# Engineering a minibinder against 6-carboxy-5,6,7,8-tetrahydropterin synthase

The target is 6-carboxy-5,6,7,8-tetrahydropterin synthase from Alphaproteobacteria.

Target sequence: MFEITKSVNFEAAHYMGGKPEGHPYRNVHGHSFRLEATVAGTVKPGEQWVEDFSHLTAALDATAAKLDHKLLNDIEGLDVPTLERICLWAAADLAPALPGLTRVAVARPSLNERCELVL

Starting binder sequence: GLTAFERAIVAMSDRAYHAFNMAAIESFIERLQEAEEAGDEEAAEEIEDERRDFFRTVHEIRVENQ

Here is the predicted structure of the unmutated complex.
Amino acid sequence: MFEITKSVNFEAAHYMGGKPEGHPYRNVHGHSFRLEATVAGTVKPGEQWVEDFSHLTAALDATAAKLDHKLLNDIEGLDVPTLERICLWAAADLAPALPGLTRVAVARPSLNERCELVL
Amino acid sequence: GLTAFERAIVAMSDRAYHAFNMAAIESFIERLQEAEEAGDEEAAEEIEDERRDFFRTVHEIRVENQ
Repeated sequence: MFEITKSVNFEAAHYMGGKPEGHPYRNVHGHSFRLEATVAGTVKPGEQWVEDFSHLTAALDATAAKLDHKLLNDIEGLDVPTLERICLWAAADLAPALPGLTRVAVARPSLNERCELVL
Repeated sequence: GLTAFERAIVAMSDRAYHAFNMAAIESFIERLQEAEEAGDEEAAEEIEDERRDFFRTVHEIRVENQ
């Protein structure tokens, strides 16, 4: 069994509305995010790869485009946009296009933070 | 023709379709965690297969009928 992974970056803003008045996390913050997706499978008879990287790239680009340059809090299902919720949201968007999807990760590289959802 | 389930998938708005798939992902994760905590490797494999089949099916229905 092989796993292949691709990533894409997107830029988005968010805030944490559940924090007390004056808490730093209540202010809108912008970040560069890195979205990763991993597909697992076997090489099919007569083929030389598990998944076409162009297909994986297209699915990732389509999902990232829905998040890119957005205030994440305004996106349905991301009213509390923790890394965990973004992973779930992205997995739900990716899974129909990528049946072999096994992992989704979202990172904020500038903060050295990464969350991985294992399916 | 299409079953009631299939008609529902086709008729969903994009927002409803994503919310439906998000609920499905959460359900599969919970079931997988329960199987893994029980040490039930066979159930875990069945859940993973069900997930792949489920999303392939809903995708095919959605794309091929819109």

Every structure and binding outcome here comes from computational prediction, and none has been measured.

## 1. I29V + F55M

The starting binder is the first reference. Its I29, on helix 2, packs against target L117 and L119, and its F55, on helix 3, covers target A95 and P96. Checked in silico, I29V + F55M looks like a large downgrade.

V29 reaches only L117 and M55 only P96. Binder I25 also loses target L119, although binder L32 picks it up and binder M22 gains target G77. Shortening one hydrophobic side chain and removing another's ring probably loosens the packing.

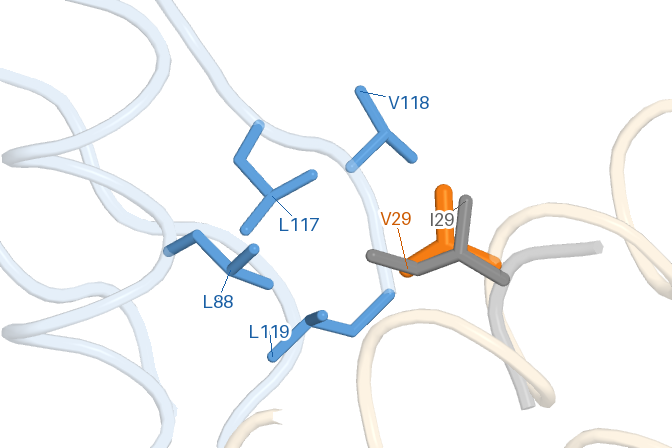
Binder mutation I29V, with the old side chain in gray, the new one in orange and target L88, L117, V118 and L119 in blue. Dashes in these pictures mark polar contacts in a single prediction; a bond that most other predictions lack is treated as absent in the text.

## 2. H18R + R56M

Binder H18, on helix 2, hydrogen-bonds to the backbone of target W89 and packs against W89, A92 and D93. Binder R56, on helix 3, rests on target P99. We would expect this variant to bind far more weakly than the reference.

M56 still meets P99, and binder M22 gains target G77, but R18 keeps only the packing against W89. The long, flexible arginine probably cannot reproduce the fit and hydrogen bond of the compact histidine ring.

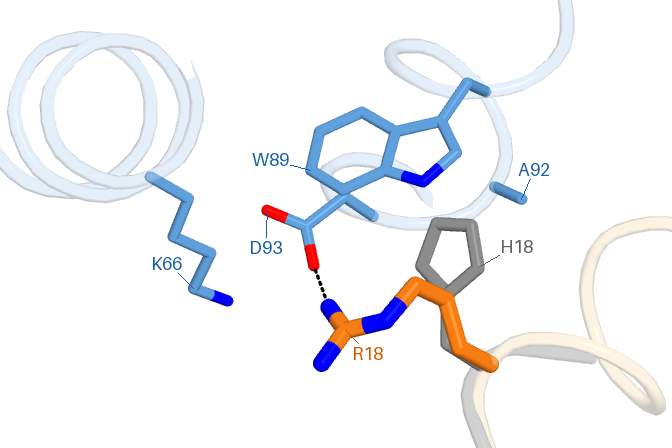
Binder mutation H18R beside target K66, W89, A92 and D93.

## 3. R15L + M22I

On binder helix 2, R15 touches target E76, while M22 lies against target L88, W89 and A92. Against the target, this variant is predicted to perform worse than the reference.

L15 still touches E76 but cannot complement its negative charge, and the shorter, branched I22 misses W89. Either change could account for the decline.

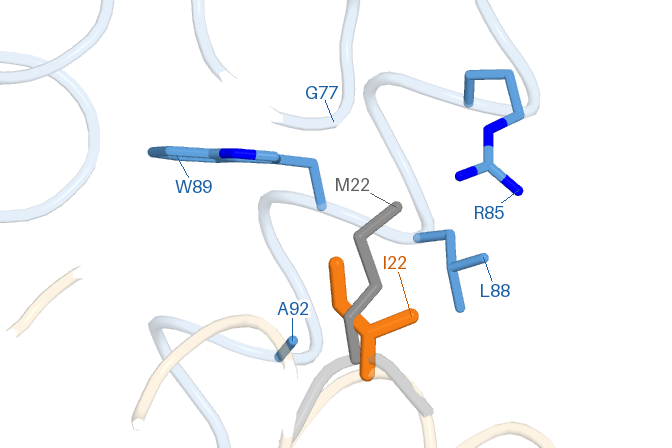
Binder mutation M22I among target G77, R85, L88, W89 and A92.

## 4. N21V + I29V

Binder N21, on helix 2, sits against target A92, and binder I29 spans target L117 and L119. Checked computationally, the pair looks like a downgrade.

V21 adds target P96, while V29 again misses L119. Other binder residues adjust: Y17 gains P96 as F55 loses it, I25 trades L119 for target L88, and R51 moves its backbone hydrogen bond from target L101 to L119. The new contacts apparently do not repay the lost ones.

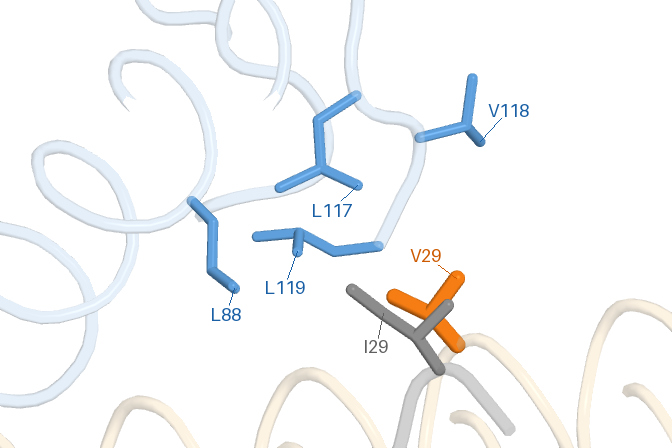
Binder mutation I29V near target L88, L117, V118 and L119.

## 5. F20Y + H59G

Binder F20, on helix 2, has no lasting contact with the target, and H59, on helix 3, leans on target P96. We would expect stronger binding from this variant than from the reference, so both mutations are carried forward.

Y20 makes no lasting contact either, and G59 only grazes P96. The contacts do not explain the gain, and neither mutation can be credited alone.

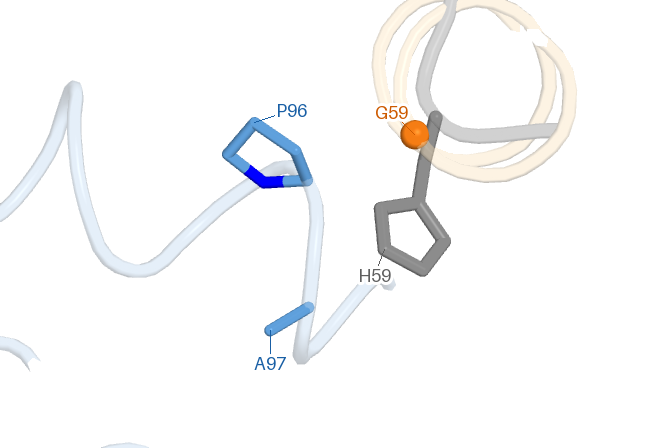
Binder mutation H59G beside target P96 and A97.

## 6. Y17A + F55Y

In the new reference, binder Y17 on helix 2 touches target P96, and binder F55 covers target A95 and P96. This variant is predicted to perform far worse than the reference.

No reliable binding pose emerges, so new contacts cannot be assigned. Removing one aromatic ring and adding a polar hydroxyl to the other may spoil the nonpolar packing around the proline.

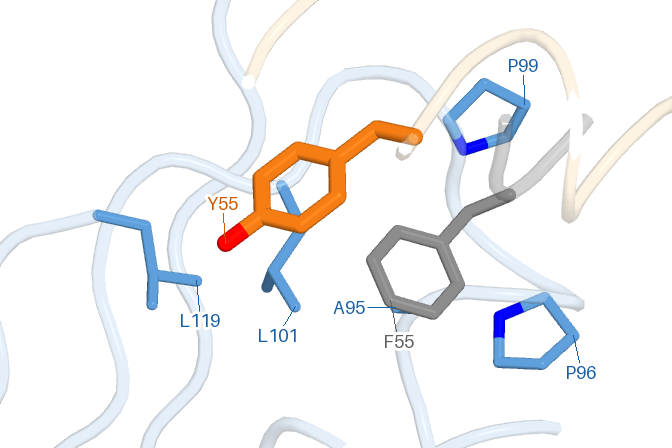
Binder mutation F55Y with target A95, P96, P99, L101 and L119.

## 7. M22Y + R51S

Binder M22 fits against target L88, W89 and A92. Binder R51, on helix 3, hydrogen-bonds to the backbone of target L101 and lies along L119. In silico, M22Y + R51S looks like a severe downgrade.

The binder cannot be placed with confidence. Tyrosine may be too bulky for the methionine's site, and serine is probably too short to reach the arginine's partners.

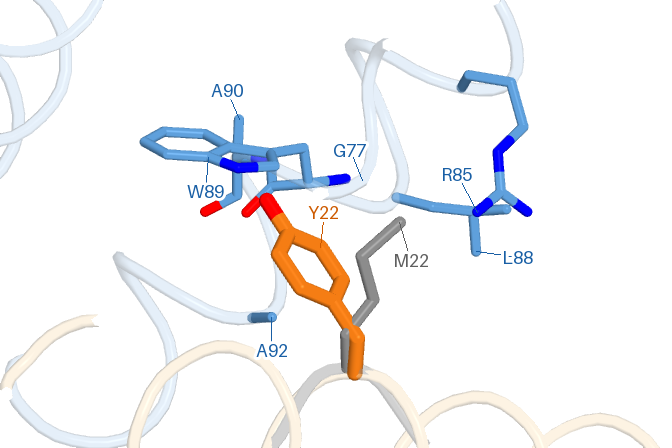
Binder mutation M22Y, laid onto the reference pose, with target R85, L88, W89 and A92.

## 8. H18M + R51Y

Binder H18 and R51 hydrogen-bond to the target backbone at W89 and L101, respectively. For H18M + R51Y, we would expect much weaker binding than the reference's.

The pose is again uncertain. Methionine's side chain cannot donate a hydrogen bond, and tyrosine has a different reach and geometry from arginine, so both backbone anchors may be lost.

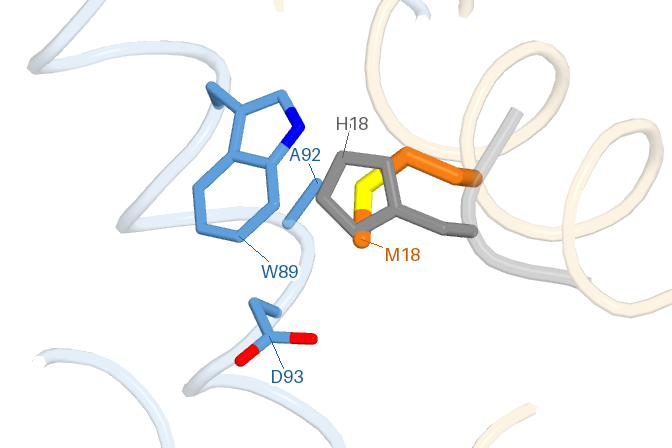
Binder mutation H18M beside target W89, A92 and D93.

## 9. N21S + I25L

Binder N21 touches target A92, and I25, a turn further along helix 2, contacts target A91, A92 and L119. Against the target, the modelled variant performs far worse than the reference.

S21 only brushes A92, and L25 exchanges L119 for target L88. Binder H18 also loses A92, and binder R51 no longer packs against L119. The loosening seems to spread beyond the mutated sites, though this pair alone cannot show which mutation causes it.

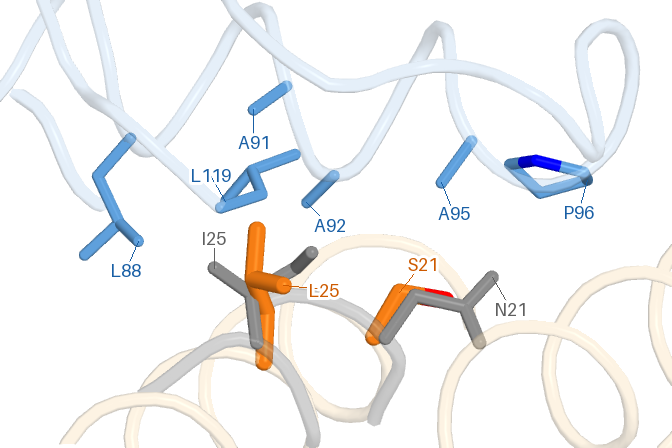
Binder mutations N21S and I25L with target L88, A91, A92, P96 and L119.

## 10. L32V + R51Q

Binder L32, on helix 2, just reaches target L119, while binder R51 packs there and bonds to the backbone of target L101. Checked in silico, this variant looks like a downgrade.

V32 has no lasting contact, and Q51 loses the hydrogen bond and only skims L119. Binder I25 and I29 lose L119 too, suggesting that the shorter side chains let this edge of the interface open.

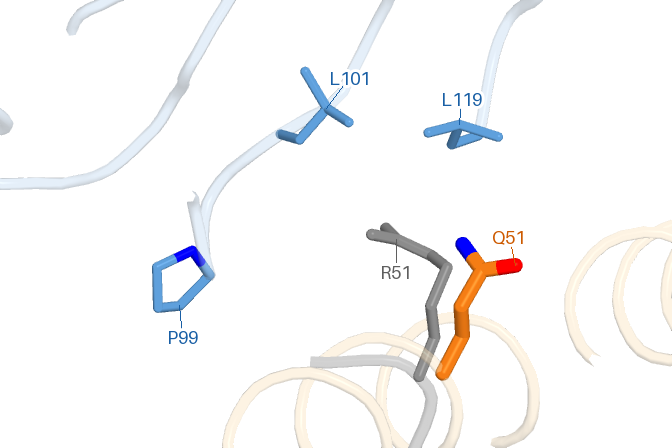
Binder mutation R51Q near target P99, L101 and L119.

## 11. L32K + I61V

Binder L32 makes only glancing contact with target L119, and I61, on helix 3, has no steady partner on the target. We would expect this variant to bind more strongly than the reference, and it becomes the new reference.

K32 hydrogen-bonds to the backbone of L119, the last residue of the target chain. V61 stays out of contact, and binder N21 eases away from target A92. The lysine's long reach and terminal amine offer a plausible explanation, although its effect is not separated from that of I61V.

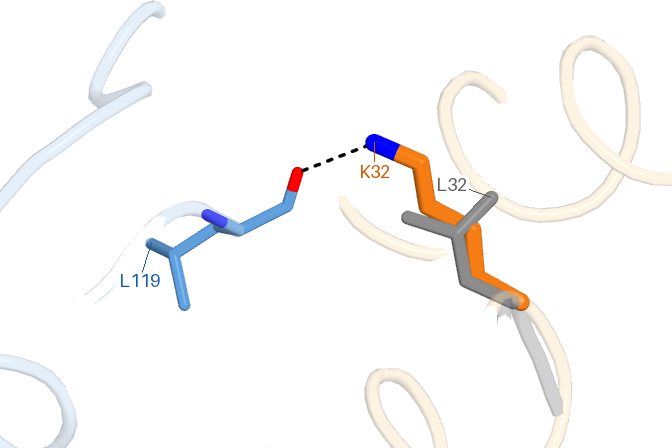
Binder mutation L32K beside target L119.

## 12. M22L + R52E

Binder M22 now contacts target G77, L88, W89 and A92, while R52, on helix 3, grazes target P99. The variant is predicted to perform far worse than the reference.

The binder shifts, placing L22 against a different patch, target E11, G30 and H31. E52 has no lasting contact, and binder R15 and E26 lose their packing against target E76 and L88, respectively. Leucine's branching or the charge reversal could disfavor the original pose.

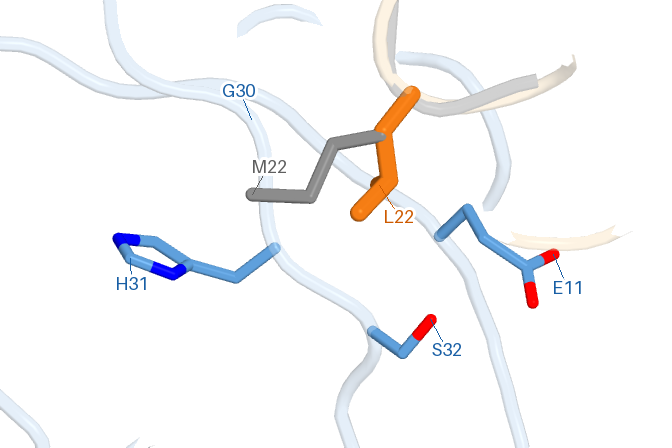
Binder mutation M22L, with the reference binder laid onto the variant's pose, near target E11, G30, H31 and S32.

## 13. Y17F + R52E

Binder Y17 rests on target P96, and binder R52 lightly touches target P99. Computationally, Y17F + R52E looks like a major downgrade.

No dependable pose is found. Y17F removes only a hydroxyl, so suspicion falls on the charge reversal shared with the previous variant.

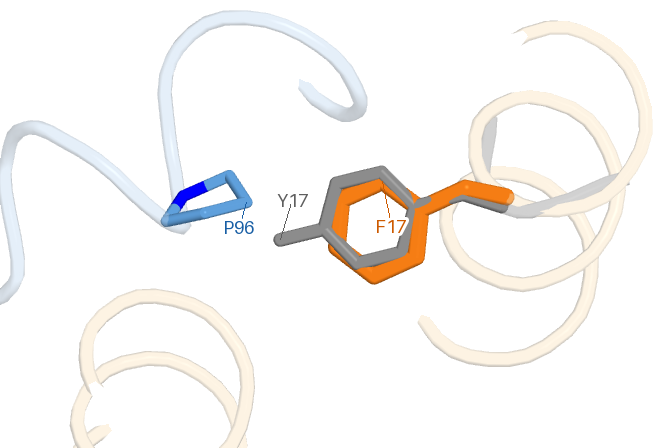
Binder mutation Y17F, laid onto the reference pose, beside target P96.

## 14. Y17F + I25L

Binder Y17 meets target P96, and binder I25 meets target A91, A92 and L119. We would expect binding on par with the reference's, and the reference is retained.

F17 keeps P96, suggesting that the ring is enough there. L25 holds A91 and A92 and again swaps L119 for target L88. Since I25L is tolerated here, N21S becomes the likelier liability in variant 9.

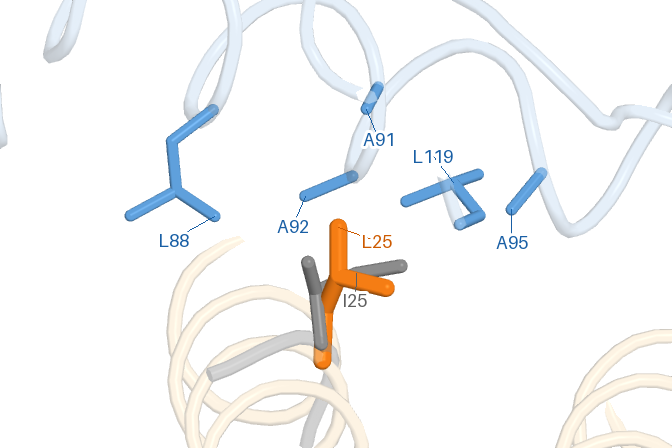
Binder mutation I25L among target L88, A91, A92, A95 and L119.

## 15. I25L + R52E

Binder I25 packs against target A91, A92 and L119, while binder R52 sits at the fringe of target P99. Against the target, this variant is computed to perform far worse than the reference.

Its pose is unresolved. Y17F and I25L are tolerated together, yet each fares badly with R52E, which implicates the charge reversal. The faint P99 contact does not explain so large an effect, and altered electrostatics is only a possibility.

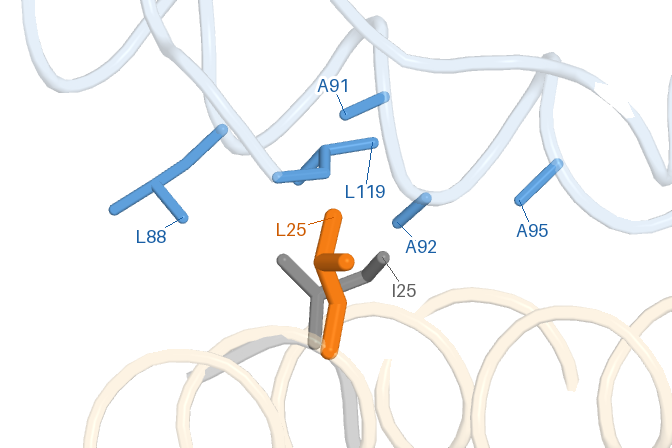
Binder mutation I25L, laid onto the reference pose, with target L88, A91, A92 and L119.

## 16. N21S + E46A

Binder N21 now only brushes target A92 and P96, and E46, on helix 3, makes no lasting target contact. Checked in silico, the pair looks like a large downgrade.

The pose shifts and binder I25 loses target L119, while S21 skims A92 and A46 stays out of contact. These contacts explain little. A second poor result with N21S suggests that serine suits this position badly, perhaps because it stabilizes helices poorly, but E46A may contribute.

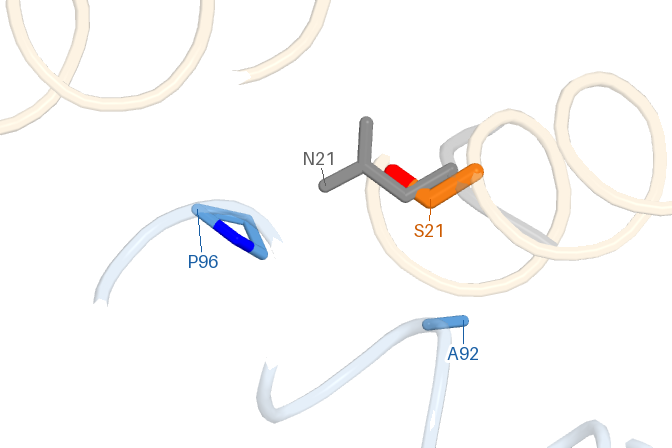
Binder mutation N21S near target A92 and P96.

## 17. E26G + R51L

Binder E26, on helix 2, forms a salt bridge with target R85 and touches L88. Binder R51 bonds to the backbone of target L101 and packs against L119. We would expect far weaker binding from this variant than from the reference.

G26 loses the salt bridge and scarcely reaches L88, and L51 keeps L119 but loses the hydrogen bond. Binder I25, I29 and K32 all let go of L119, although N21 gains target A92 and I25 gains L88. Losing both polar anchors probably unsettles the interface, and glycine may also weaken the helix.

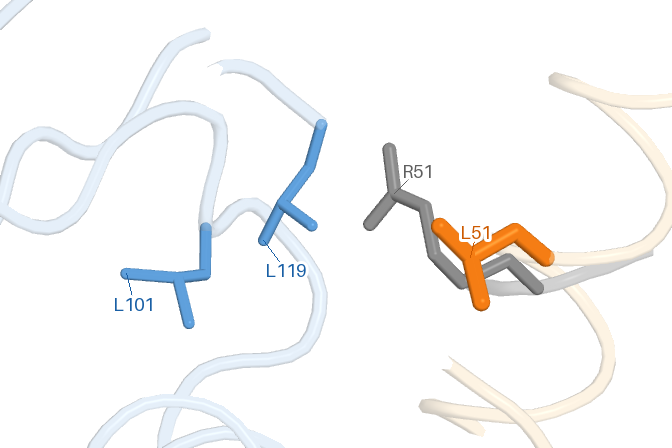
Binder mutation R51L beside target L101 and L119.

## The final design

The best design is variant 11, which carries F20Y + L32K + H59G + I61V. It has a confidently modelled interface and is predicted to bind far better than the starting binder.

Final sequence: GLTAFERAIVAMSDRAYHAYNMAAIESFIERKQEAEEAGDEEAAEEIEDERRDFFRTVGEVRVENQ

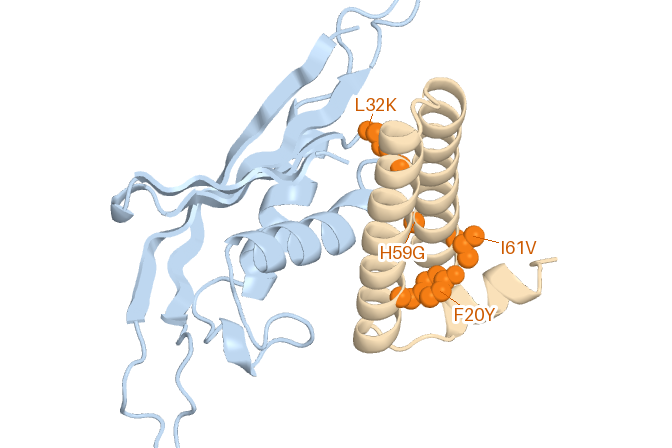
The whole final complex, with the target in pale blue, the binder in pale orange and the side chains that differ from the start as orange spheres.

## What this target wants from a binder

The predictions favor a hydrophobic stripe along binder helix 2: an unbranched methionine at 22 against target L88, W89 and A92, isoleucine or leucine at 25 against target A91 and A92, and isoleucine at 29 spanning target L117 and L119. Aromatic rings at binder positions 17 and 55, joined by V58, cover target P96, while binder R56 rests on target P99.

Around this core, they favor polar anchors. Binder H18, K32 and R51 hydrogen-bond to the target backbone at W89, L119 and L101, respectively, and binder R15 and E26 form salt bridges with target E76 and R85. Binder Y20, G59 and V61 are carried along without a clear role at the interface.

Because the mutations come in pairs, individual effects remain inferences. With that limit, the predictions argue against replacing the polar anchors, shortening binder I29, altering M22 or F55, placing serine at 21 or reversing the charge at 52.